The target is the D-xylose utilization operon transcriptional repressor, a bacterial regulator of sugar metabolism. The chain used here may be only part of the full protein.

Target sequence: MTVPRLNAPDLGNTPSTSEIITRHLRDAIIAGHFAEDEPIRQDDIARQFNVSKIPVREALKRLEAEGLVMFQRNRGAMVTRMSESELAQMFEVRMLLEDKALRLAIPNMTEATFARAERICQEFVGENDVGRWAELNWELHACLYEPAQRPFLVNMIRSVNDKLERYLRMQMSLSAGKDRADHEHRDILDACRAKDVELAVRLLDEHIAGVCKTLFEHLPPTK

The site is a mostly helical surface that mixes hydrophobic side chains, including Val93, Leu96, Phe152 and Met156, with polar ones such as Gln89, Lys100 and Ser159. A 65-residue minibinder meets it with two helices.

Starting binder sequence: MSGRLIDALVSAILEDLRRMSSEELEEYKREFDEFIPGIFPNGADADEARERFDANLERLRREAR

Predicted starting complex, target first:
């Protein structure tokens, strides 16, 4: 049961090899040094840092969890990239569709709607995995829109959210975005419970616009 | 200018359209047309959105052949 005393040095403040690689790759990705269709080759990265592929793979997995990289079958790791203009337009589409859905949904919301939304919010607060934060974020929004009884509208919103998912992961992990999302989600839910349609839609707009603004504040200037 | 917003919307739904049966596509088109005035109240923007959607449906049909 007992481990002998090792007089171990404190390694808690020393960055690991994979943490160092993660930081350098993150900076290069944000700076735009990887081409849009260029795979990130583990062998090349390992060679540049003079290390094995193990810490490189770990770094790429961390970057995937942050939404900066995606693994594609037969291609390996690829940089996720959408221009600032494309991102802004996608967030604008999101606001148009979701405003419509929420306006239609609020009159039909029930105590079952609110109970499910509360459970999702509680699950979100307790979750430590970035991938699960994005899933729970979508589940909450979809839960609020389902009472609109417009499944094709909700499917359009889902399609837009899928395109944004990797950026939402980045926003939630880089800027205390999880805590802000939780507060904003609860404020929207309270307005929905009060049947205050105009307040709920305004809070939803501010939430979506705030996510977009935070993303742009954390992107470095391009050049 | 609103053309870029319409392009973004169509781009977002295109992969889902590729997975739909002909019956599902027809129903999706009806729903799309019903919501266009509420999303794009300007008549020219609404017409452009319908036109771009129809062009993508025609391209999908051509690719399936």
């Amino acid at each position: 049961m007992t481990v002998p005393r090792l007089n171990a040095p404190d390694l808690g403040n020393t960055p690991s090899t994979s943490e160092i690689i993660t930081r350098h790759l993150r900076d290069a990705i944000i700076a735009g040094h990887f081409a849009e269709d260029e795979p990130i080759r583990q062998d090349d990265i390992a060679r540049q840092f003079n290390v094995s592929k193990i810490p490189v793979r770990e770094a790429l997995k961390r970057l995937e969890a942050e939404g900066l990289v995606m693994f594609q079958r037969n291609r390996g790791a690829m940089v996720t990239r959408m221009s600032e203009s494309e991102l802004a337009q996608m967030f604008e589409v999101r606001m148009l569709l979701e405003d419509k859905a929420l306006r239609l949904a609020i009159p039909n919301m029930t105590e079952a709607t609110f109970a499910r939304a509360e459970r999702i919010c509680q699950e979100f607060v307790g979750e430590n995995d970035v991938g699960r934060w994005a899933e729970l974020n979508w589940e909450l929004h979809a839960c609020l829109y389902e009472p609109a009884q417009r499944p094709f509208l909700v499917n359009m919103i889902r399609s837009v959210n899928d395109k944004l998912e990797r950026y939402l992961r980045m926003q939630m992990s880089l800027s205390a975005g999880k805590d802000r999302a939780d507060h904003e989600h609860r404020d929207i839910l309270d307005a929905c419970r009060a049947k205050d349609v105009e307040l709920a839609v305004r809070l939803l707009d501010e939430h979506i616009a705030g996510v977009c603004k935070t993303l742009f504040e954390h992107l470095p200037p391009t050049k | 200018m609103s053309g870029r917003l319409i392009d973004a919307l169509v781009s977002a739904i295109l992969e889902d359209l590729r997975r739909m049966s002909s019956e599902e596509l027809e129903e999706y088109k009806r729903e799309f047309d019903e919501f266009i005035p509420g999303i794009f109240p300007n008549g020219a923007d609404a017409d452009e959105a319908r036109e771009r959607f129809d062009a993508n449906l025609e391209r999908l049909r051509r690719e399936a052949r």

All structures and binding outcomes here are computed predictions, not laboratory measurements. Each trial mutates the binder and compares the variant with the parent sequence, meaning the best design up to that point.

Problem: Ile39, on the binder's second helix, rests against the target's Leu96 and Leu97. Does Ile39Val show enhanced predicted affinity over the parent sequence?

Solution: No, comparable. Valine, one carbon shorter, only grazes Leu96, so the lost packing seems to matter little. The parent sequence stays.

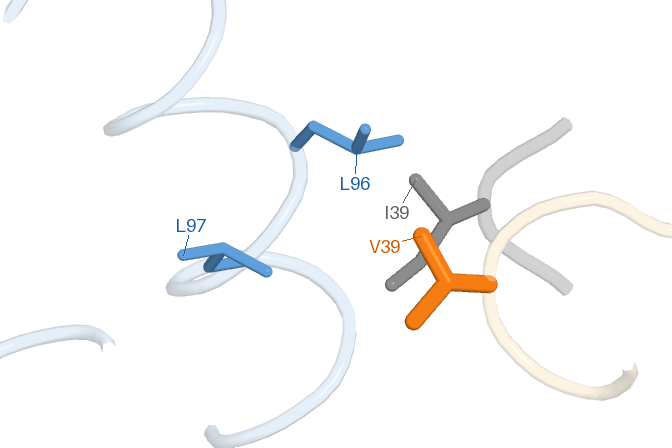
Ile39Val beside Leu96 and Leu97, with the old side chain in gray, the new one in orange and target residues in blue. The close-ups each come from a single predicted structure, whose polar contacts are dashed; the text counts only contacts that most of the models share.

Problem: Ala12, on the first helix, touches the target's Val160, while Glu27, on the second, touches its Phe152. Would Ala12Ser/Glu27Asp be a step backward?

Solution: Yes, predicted binding worsens. Ser12 still meets Val160, but Asp27 has no stable contact. Either a hydroxyl against a greasy surface or the shorter acid could be responsible.

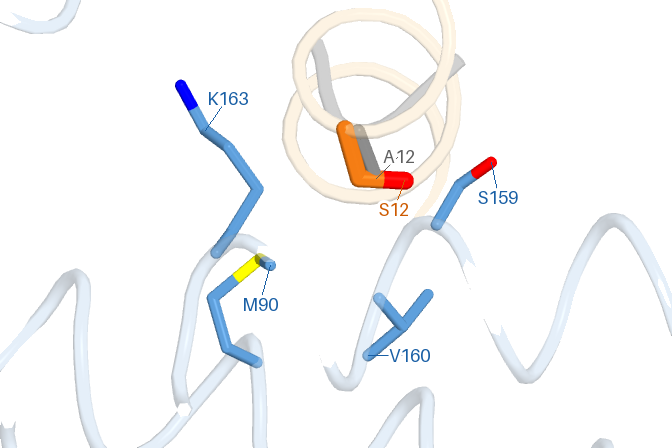
Ala12Ser with the target's Met90, Ser159, Val160 and Lys163.

Problem: Asp16, on the first helix, hydrogen-bonds to the target's Ser159. Is Asp16Glu a gain, a loss or neutral for binding?

Solution: A predicted loss. Glu16 merely brushes Asn155 and Ser159, and a new contact between the binder's Met1 and the target's Leu96 does not compensate. The extra carbon probably moves the carboxylate out of hydrogen-bonding position.

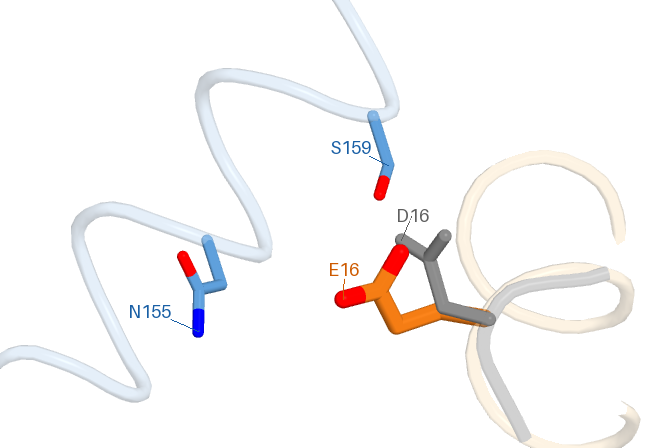
Asp16Glu near the target's Asn155 and Ser159.

Problem: Ala8, on the first helix, lightly touches the target's Gln89, Met90 and Val93, and Ala12 sits against its Val160. After Ala8Ser/Ala12Tyr, does the binder hold on more or less avidly?

Solution: Far less avidly, the prediction suggests. No reliable bound arrangement emerges. A tyrosine may not fit where the helix lies so close to the target, though Ser8 could share the blame.

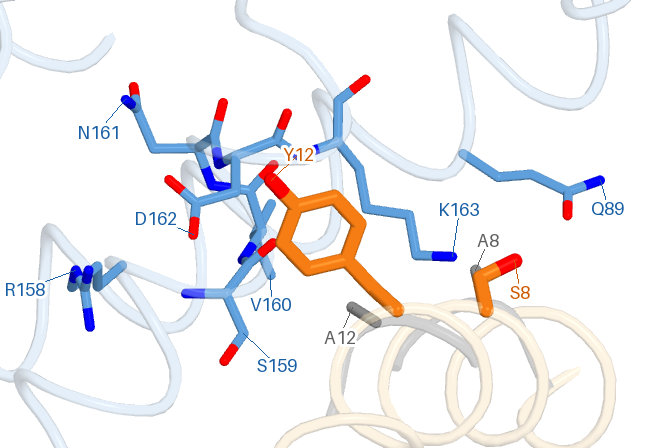
Ala8Ser/Ala12Tyr with target residues including Gln89, Ser159, Val160 and Lys163.

Problem: Glu31, on the second helix, lies against the target's Phe152. Does Glu31Gln give better affinity than the parent sequence has?

Solution: Yes, better predicted affinity, and this variant becomes the parent sequence. Gln31 keeps the Phe152 contact, while the binder's Phe35 loses touch with the target's Lys100. The contacts show no obvious gain, but a neutral amide may be easier than a charge to hold against an aromatic ring.

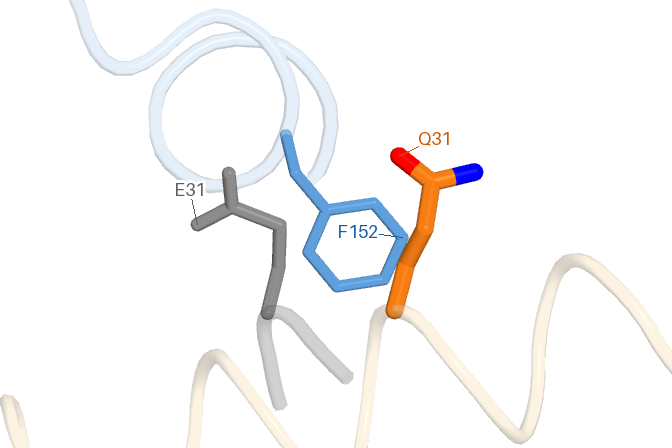
Glu31Gln beside the target's Phe152.

Problem: Tyr28, on the second helix, also leans on the target's Phe152. Is Tyr28Met an upgrade for binding?

Solution: No, it's a large predicted downgrade. Met28 still reaches Phe152, but the binder's Phe32 no longer does, and its Ala8 parts from the target's Gln89. The rigid tyrosine ring may organize the surrounding packing in a way flexible methionine cannot.

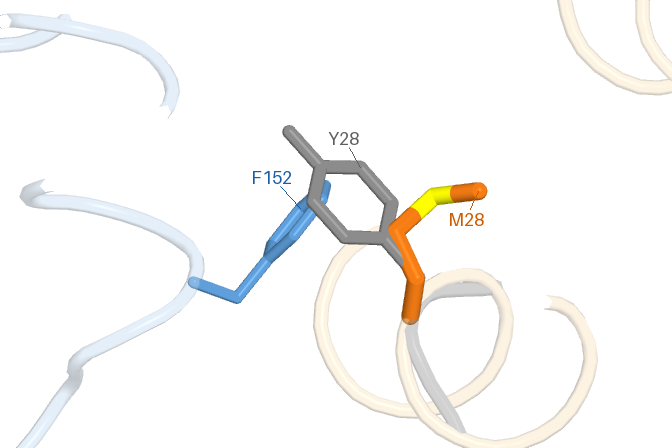
Tyr28Met beside the target's Phe152.

Problem: Tyr28 remains in the parent sequence, against the target's Phe152. Does Tyr28Gly show enhanced affinity?

Solution: No, predicted affinity is greatly diminished, and the model cannot place the binder with confidence. Glycine removes the side chain and tends to destabilize helices, so both packing and fold may suffer.

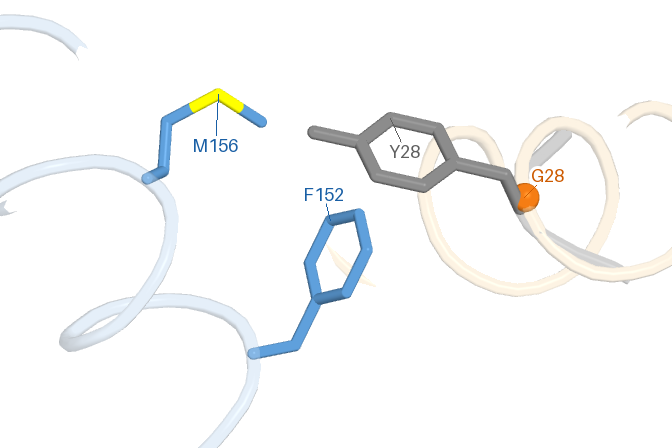
Tyr28Gly with the target's Phe152 and Met156.

Problem: Gln31 touches the target's Phe152, and Phe35, one turn along, covers its Phe152, Leu153 and Met156. Would Gln31Arg/Phe35His be a step backward?

Solution: Yes, modelled binding worsens sharply. Both new residues touch Phe152, but position 35 lets go of Leu153 and Met156. Polar histidine likely suits this oily patch poorly, and arginine brings a charge back to position 31. Their effects cannot be separated.

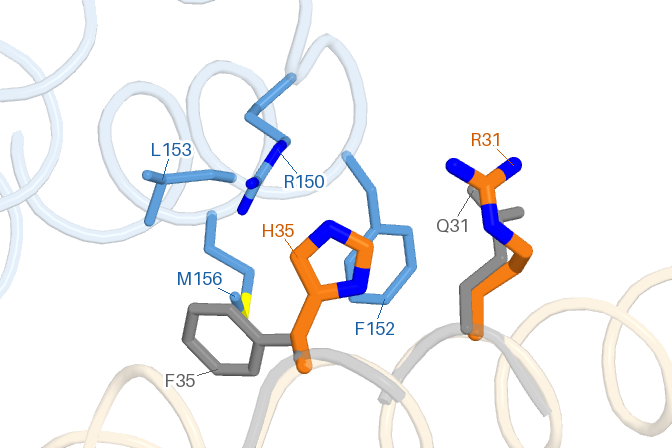
Gln31Arg/Phe35His with the target's Arg150, Phe152, Leu153 and Met156.

Problem: Ile13, on the first helix, contacts the target's Met156, and Ile39 now contacts its Leu96, Leu97 and Lys100. Is Ile13Leu/Ile39Asp a gain, a loss or neutral?

Solution: A loss, as computed. Leu13 keeps Met156, while Asp39 gives up both leucines and forms salt bridges with Lys100 and Arg150. Placing a charge beside those leucines may cost more than the bridges return, although Leu13 could also contribute.

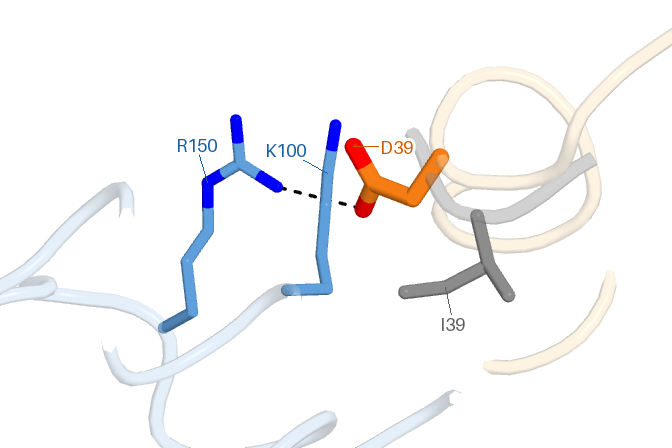
Ile39Asp with the target's Lys100 and Arg150.

Problem: Leu5, early in the first helix, lies against the target's Gln89 and Glu92, and Ile13 against its Met156. After Leu5Ala/Ile13Trp, is binding more or less avid?

Solution: Much less avid, by prediction, with no dependable pose to inspect. Alanine removes packing surface and tryptophan may crowd the interface. Either could unseat the helix.

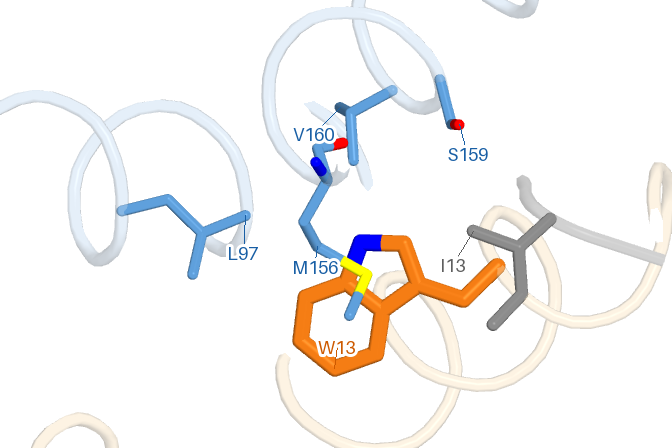
Ile13Trp with the target's Leu97, Met156, Ser159 and Val160.

Problem: Ser11, on the first helix, skims the target's Lys163, and Tyr28 meets its Phe152. Does Ser11Ala/Tyr28Phe give better affinity?

Solution: No, poorer predicted affinity. Ala11 still skims Lys163, and Phe28 touches both Phe152 and Met156. Elsewhere, the binder's Ala8 loses Gln89 and its Ile39 loses Leu97. Each mutation removes a hydroxyl, but the contacts do not reveal which matters.

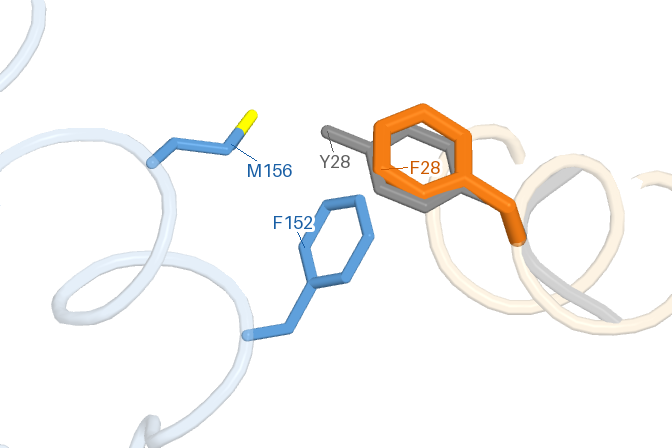
Tyr28Phe with the target's Phe152 and Met156.

Problem: Gln31 sits against the ring of the target's Phe152. Is Gln31Leu an upgrade over the parent sequence?

Solution: No, it's a predicted downgrade. Leucine keeps the same contact, so packing alone does not explain it. Since glutamine also outdoes glutamate, this position may prefer a side chain that is polar but uncharged.

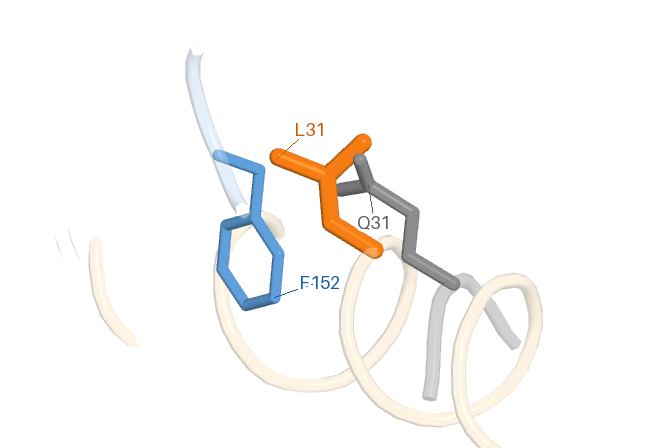
Gln31Leu beside the target's Phe152.

Problem: Phe35 covers the target's Phe152, Leu153 and Met156, while Gly38, further along the second helix, scarcely reaches its Lys100. Does Phe35Leu/Gly38Glu show enhanced affinity?

Solution: Yes, greatly enhanced in the prediction, and this becomes the parent sequence. Leu35 keeps Leu153 and Met156, and Glu38 lies along Lys100, forming salt bridges with it and Arg150. The binder's Arg18 also gains a hydrogen bond to the backbone of the target's Ala65, and Tyr28 reaches Met156.

Unlike Asp39, Glu38 pairs with these positive charges without displacing a hydrophobic residue, and it should favor a helix more than glycine does. That is a plausible explanation, but Leu35 may deserve credit too.

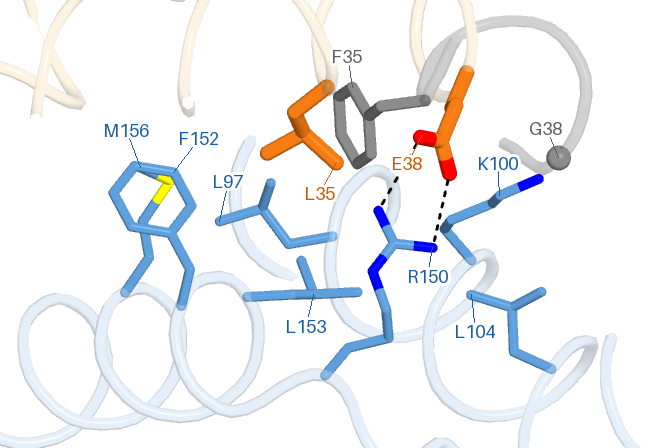
Phe35Leu/Gly38Glu with target residues including Lys100, Arg150, Leu153 and Met156.

Problem: Tyr28 and Phe32, a turn apart, both press on the target's Phe152 and Met156. Would Tyr28Trp/Phe32Gly be a step backward?

Solution: Yes, predicted binding worsens. Trp28 keeps both contacts, but Gly32 only grazes Phe152. On the first helix, Ile13 gains the target's Ser159, while Ala8, Glu15 and Arg18 lose their respective links to Gln89, Glu66 and Ala65. One larger ring apparently cannot replace the pair.

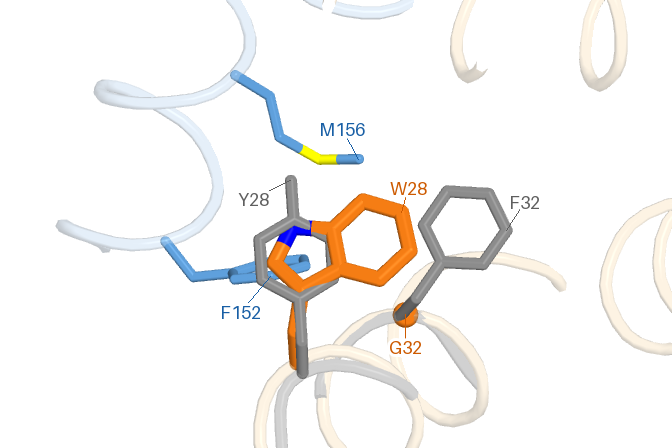
Tyr28Trp/Phe32Gly with the target's Phe152 and Met156.

Problem: On the first helix, Arg4 touches the target's Gln89 and Glu15 touches its Glu66. Is Arg4Gly/Glu15Ala a gain, a loss or neutral?

Solution: Neutral, as modelled, so the parent sequence stays. Gly4 hardly reaches Gln89, and Ala15 still meets Glu66. The binder's Ala8 picks up Met90 as its Leu5 loses Gln89. Both long side chains seem dispensable, unless their effects cancel.

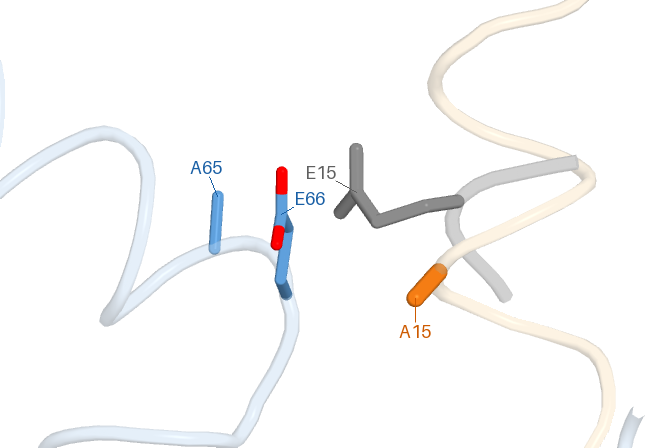
Glu15Ala near the target's Ala65 and Glu66.

Problem: Arg4 rests on the target's Gln89, and Leu9, also on the first helix, sits against its Val93 and Met156. After Arg4Gln/Leu9Phe, is binding more or less avid?

Solution: Less avid, the model suggests. Gln4 hydrogen-bonds to Gln89, and Phe9 adds Leu97 to the existing contacts, so the contacts do not explain the decline. The ring may be too bulky, though it is not tested alone.

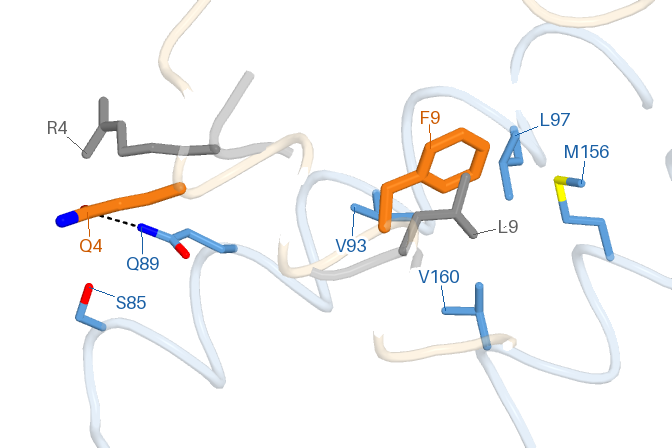
Arg4Gln/Leu9Phe with target residues including Gln89, Val93, Leu97 and Met156.

Problem: Arg4 meets the target's Gln89, and Leu5 now spans its Gln89, Glu92 and Val93. Does Arg4Gly/Leu5Ile give better affinity?

Solution: No, about equal predicted affinity, and the parent sequence is kept. Gly4 brushes Gln89 and Ile5 retains only Glu92. The binder's Ala8 gains Met90, while its Tyr28 loses Met156. This end of the helix appears to tolerate some rearrangement.

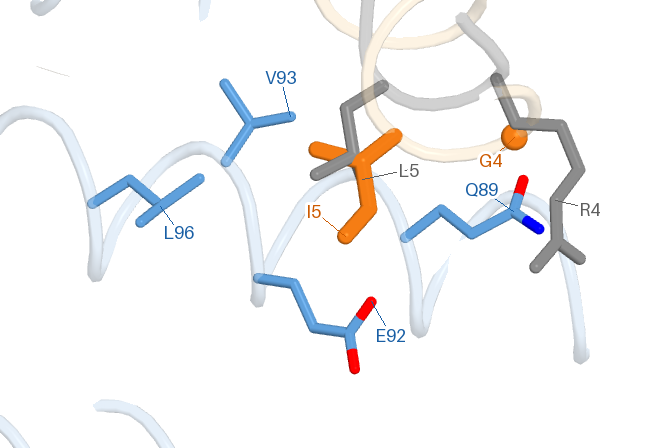
Arg4Gly/Leu5Ile with the target's Gln89, Glu92, Val93 and Leu96.

Problem: Leu9 is tucked against the target's Val93 and Met156. Is Leu9Trp an upgrade for binding?

Solution: No, it's a predicted downgrade. Trp9 keeps Met156 but swaps Val93 for Leu97. The binder also loses Arg18's hydrogen bond to Ala65 and Glu38's salt bridge to Lys100. As may happen with phenylalanine, a large ring here seems to nudge the binder out of its fit.

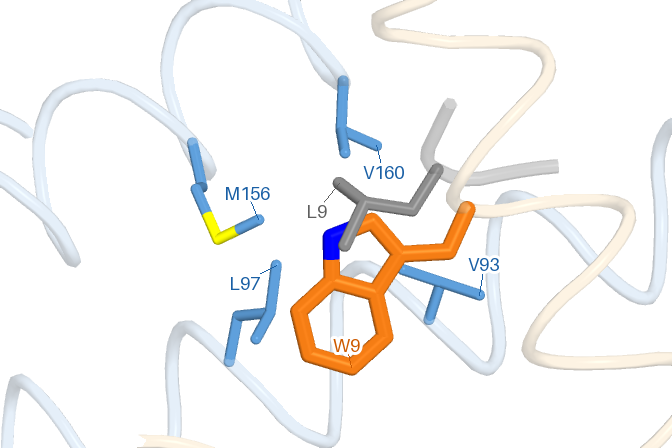
Leu9Trp with the target's Val93, Leu97, Met156 and Val160.

The best design overall carries Glu31Gln/Phe35Leu/Gly38Glu. It is predicted to bind far better than the starting binder, with a confidently modelled interface.

Final binder sequence: MSGRLIDALVSAILEDLRRMSSEELEEYKRQFDELIPEIFPNGADADEARERFDANLERLRREAR

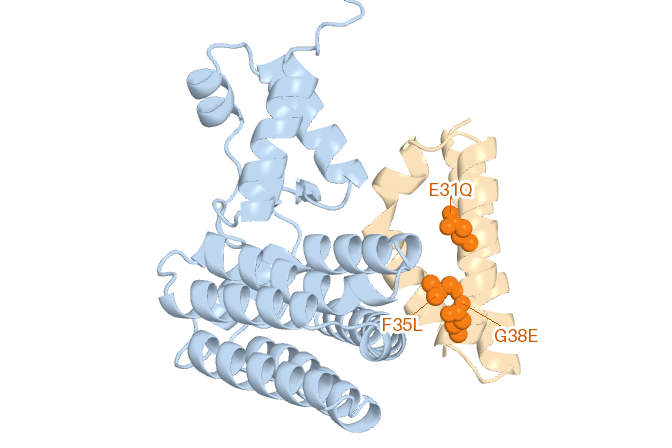
The final complex, with the target in pale blue, the binder in pale orange and the side chains that differ from the start as orange spheres.

Against this target, the predictions favor a closely fitted hydrophobic center with polar partners around it. On the binder's second helix, Tyr28 and Phe32 provide aromatic packing against the target's Phe152 and Met156, with uncharged, polar Gln31 alongside. Leu35 covers the target's Leu153 and Met156, and an acid at binder position 38 pairs with its Lys100 and Arg150. Position 39 suits isoleucine or valine, next to Phe40 on the target's Leu96.

On the first helix, the predictions favor leucine at position 9, small alanines at 8 and 12, and retaining Ile13. Aspartate does better than glutamate at 16, and Arg18 reaches the target's backbone at Ala65. Positions 4 and 15 look forgiving, and position 5 accepts isoleucine.

The predictions disfavor replacing Tyr28 or stripping away Phe32, putting large rings at 9, 12 or 13, and introducing polar residues at 35 or 39, although much of that evidence comes from paired mutations. An added contact or salt bridge appears to help only when the surrounding fit survives.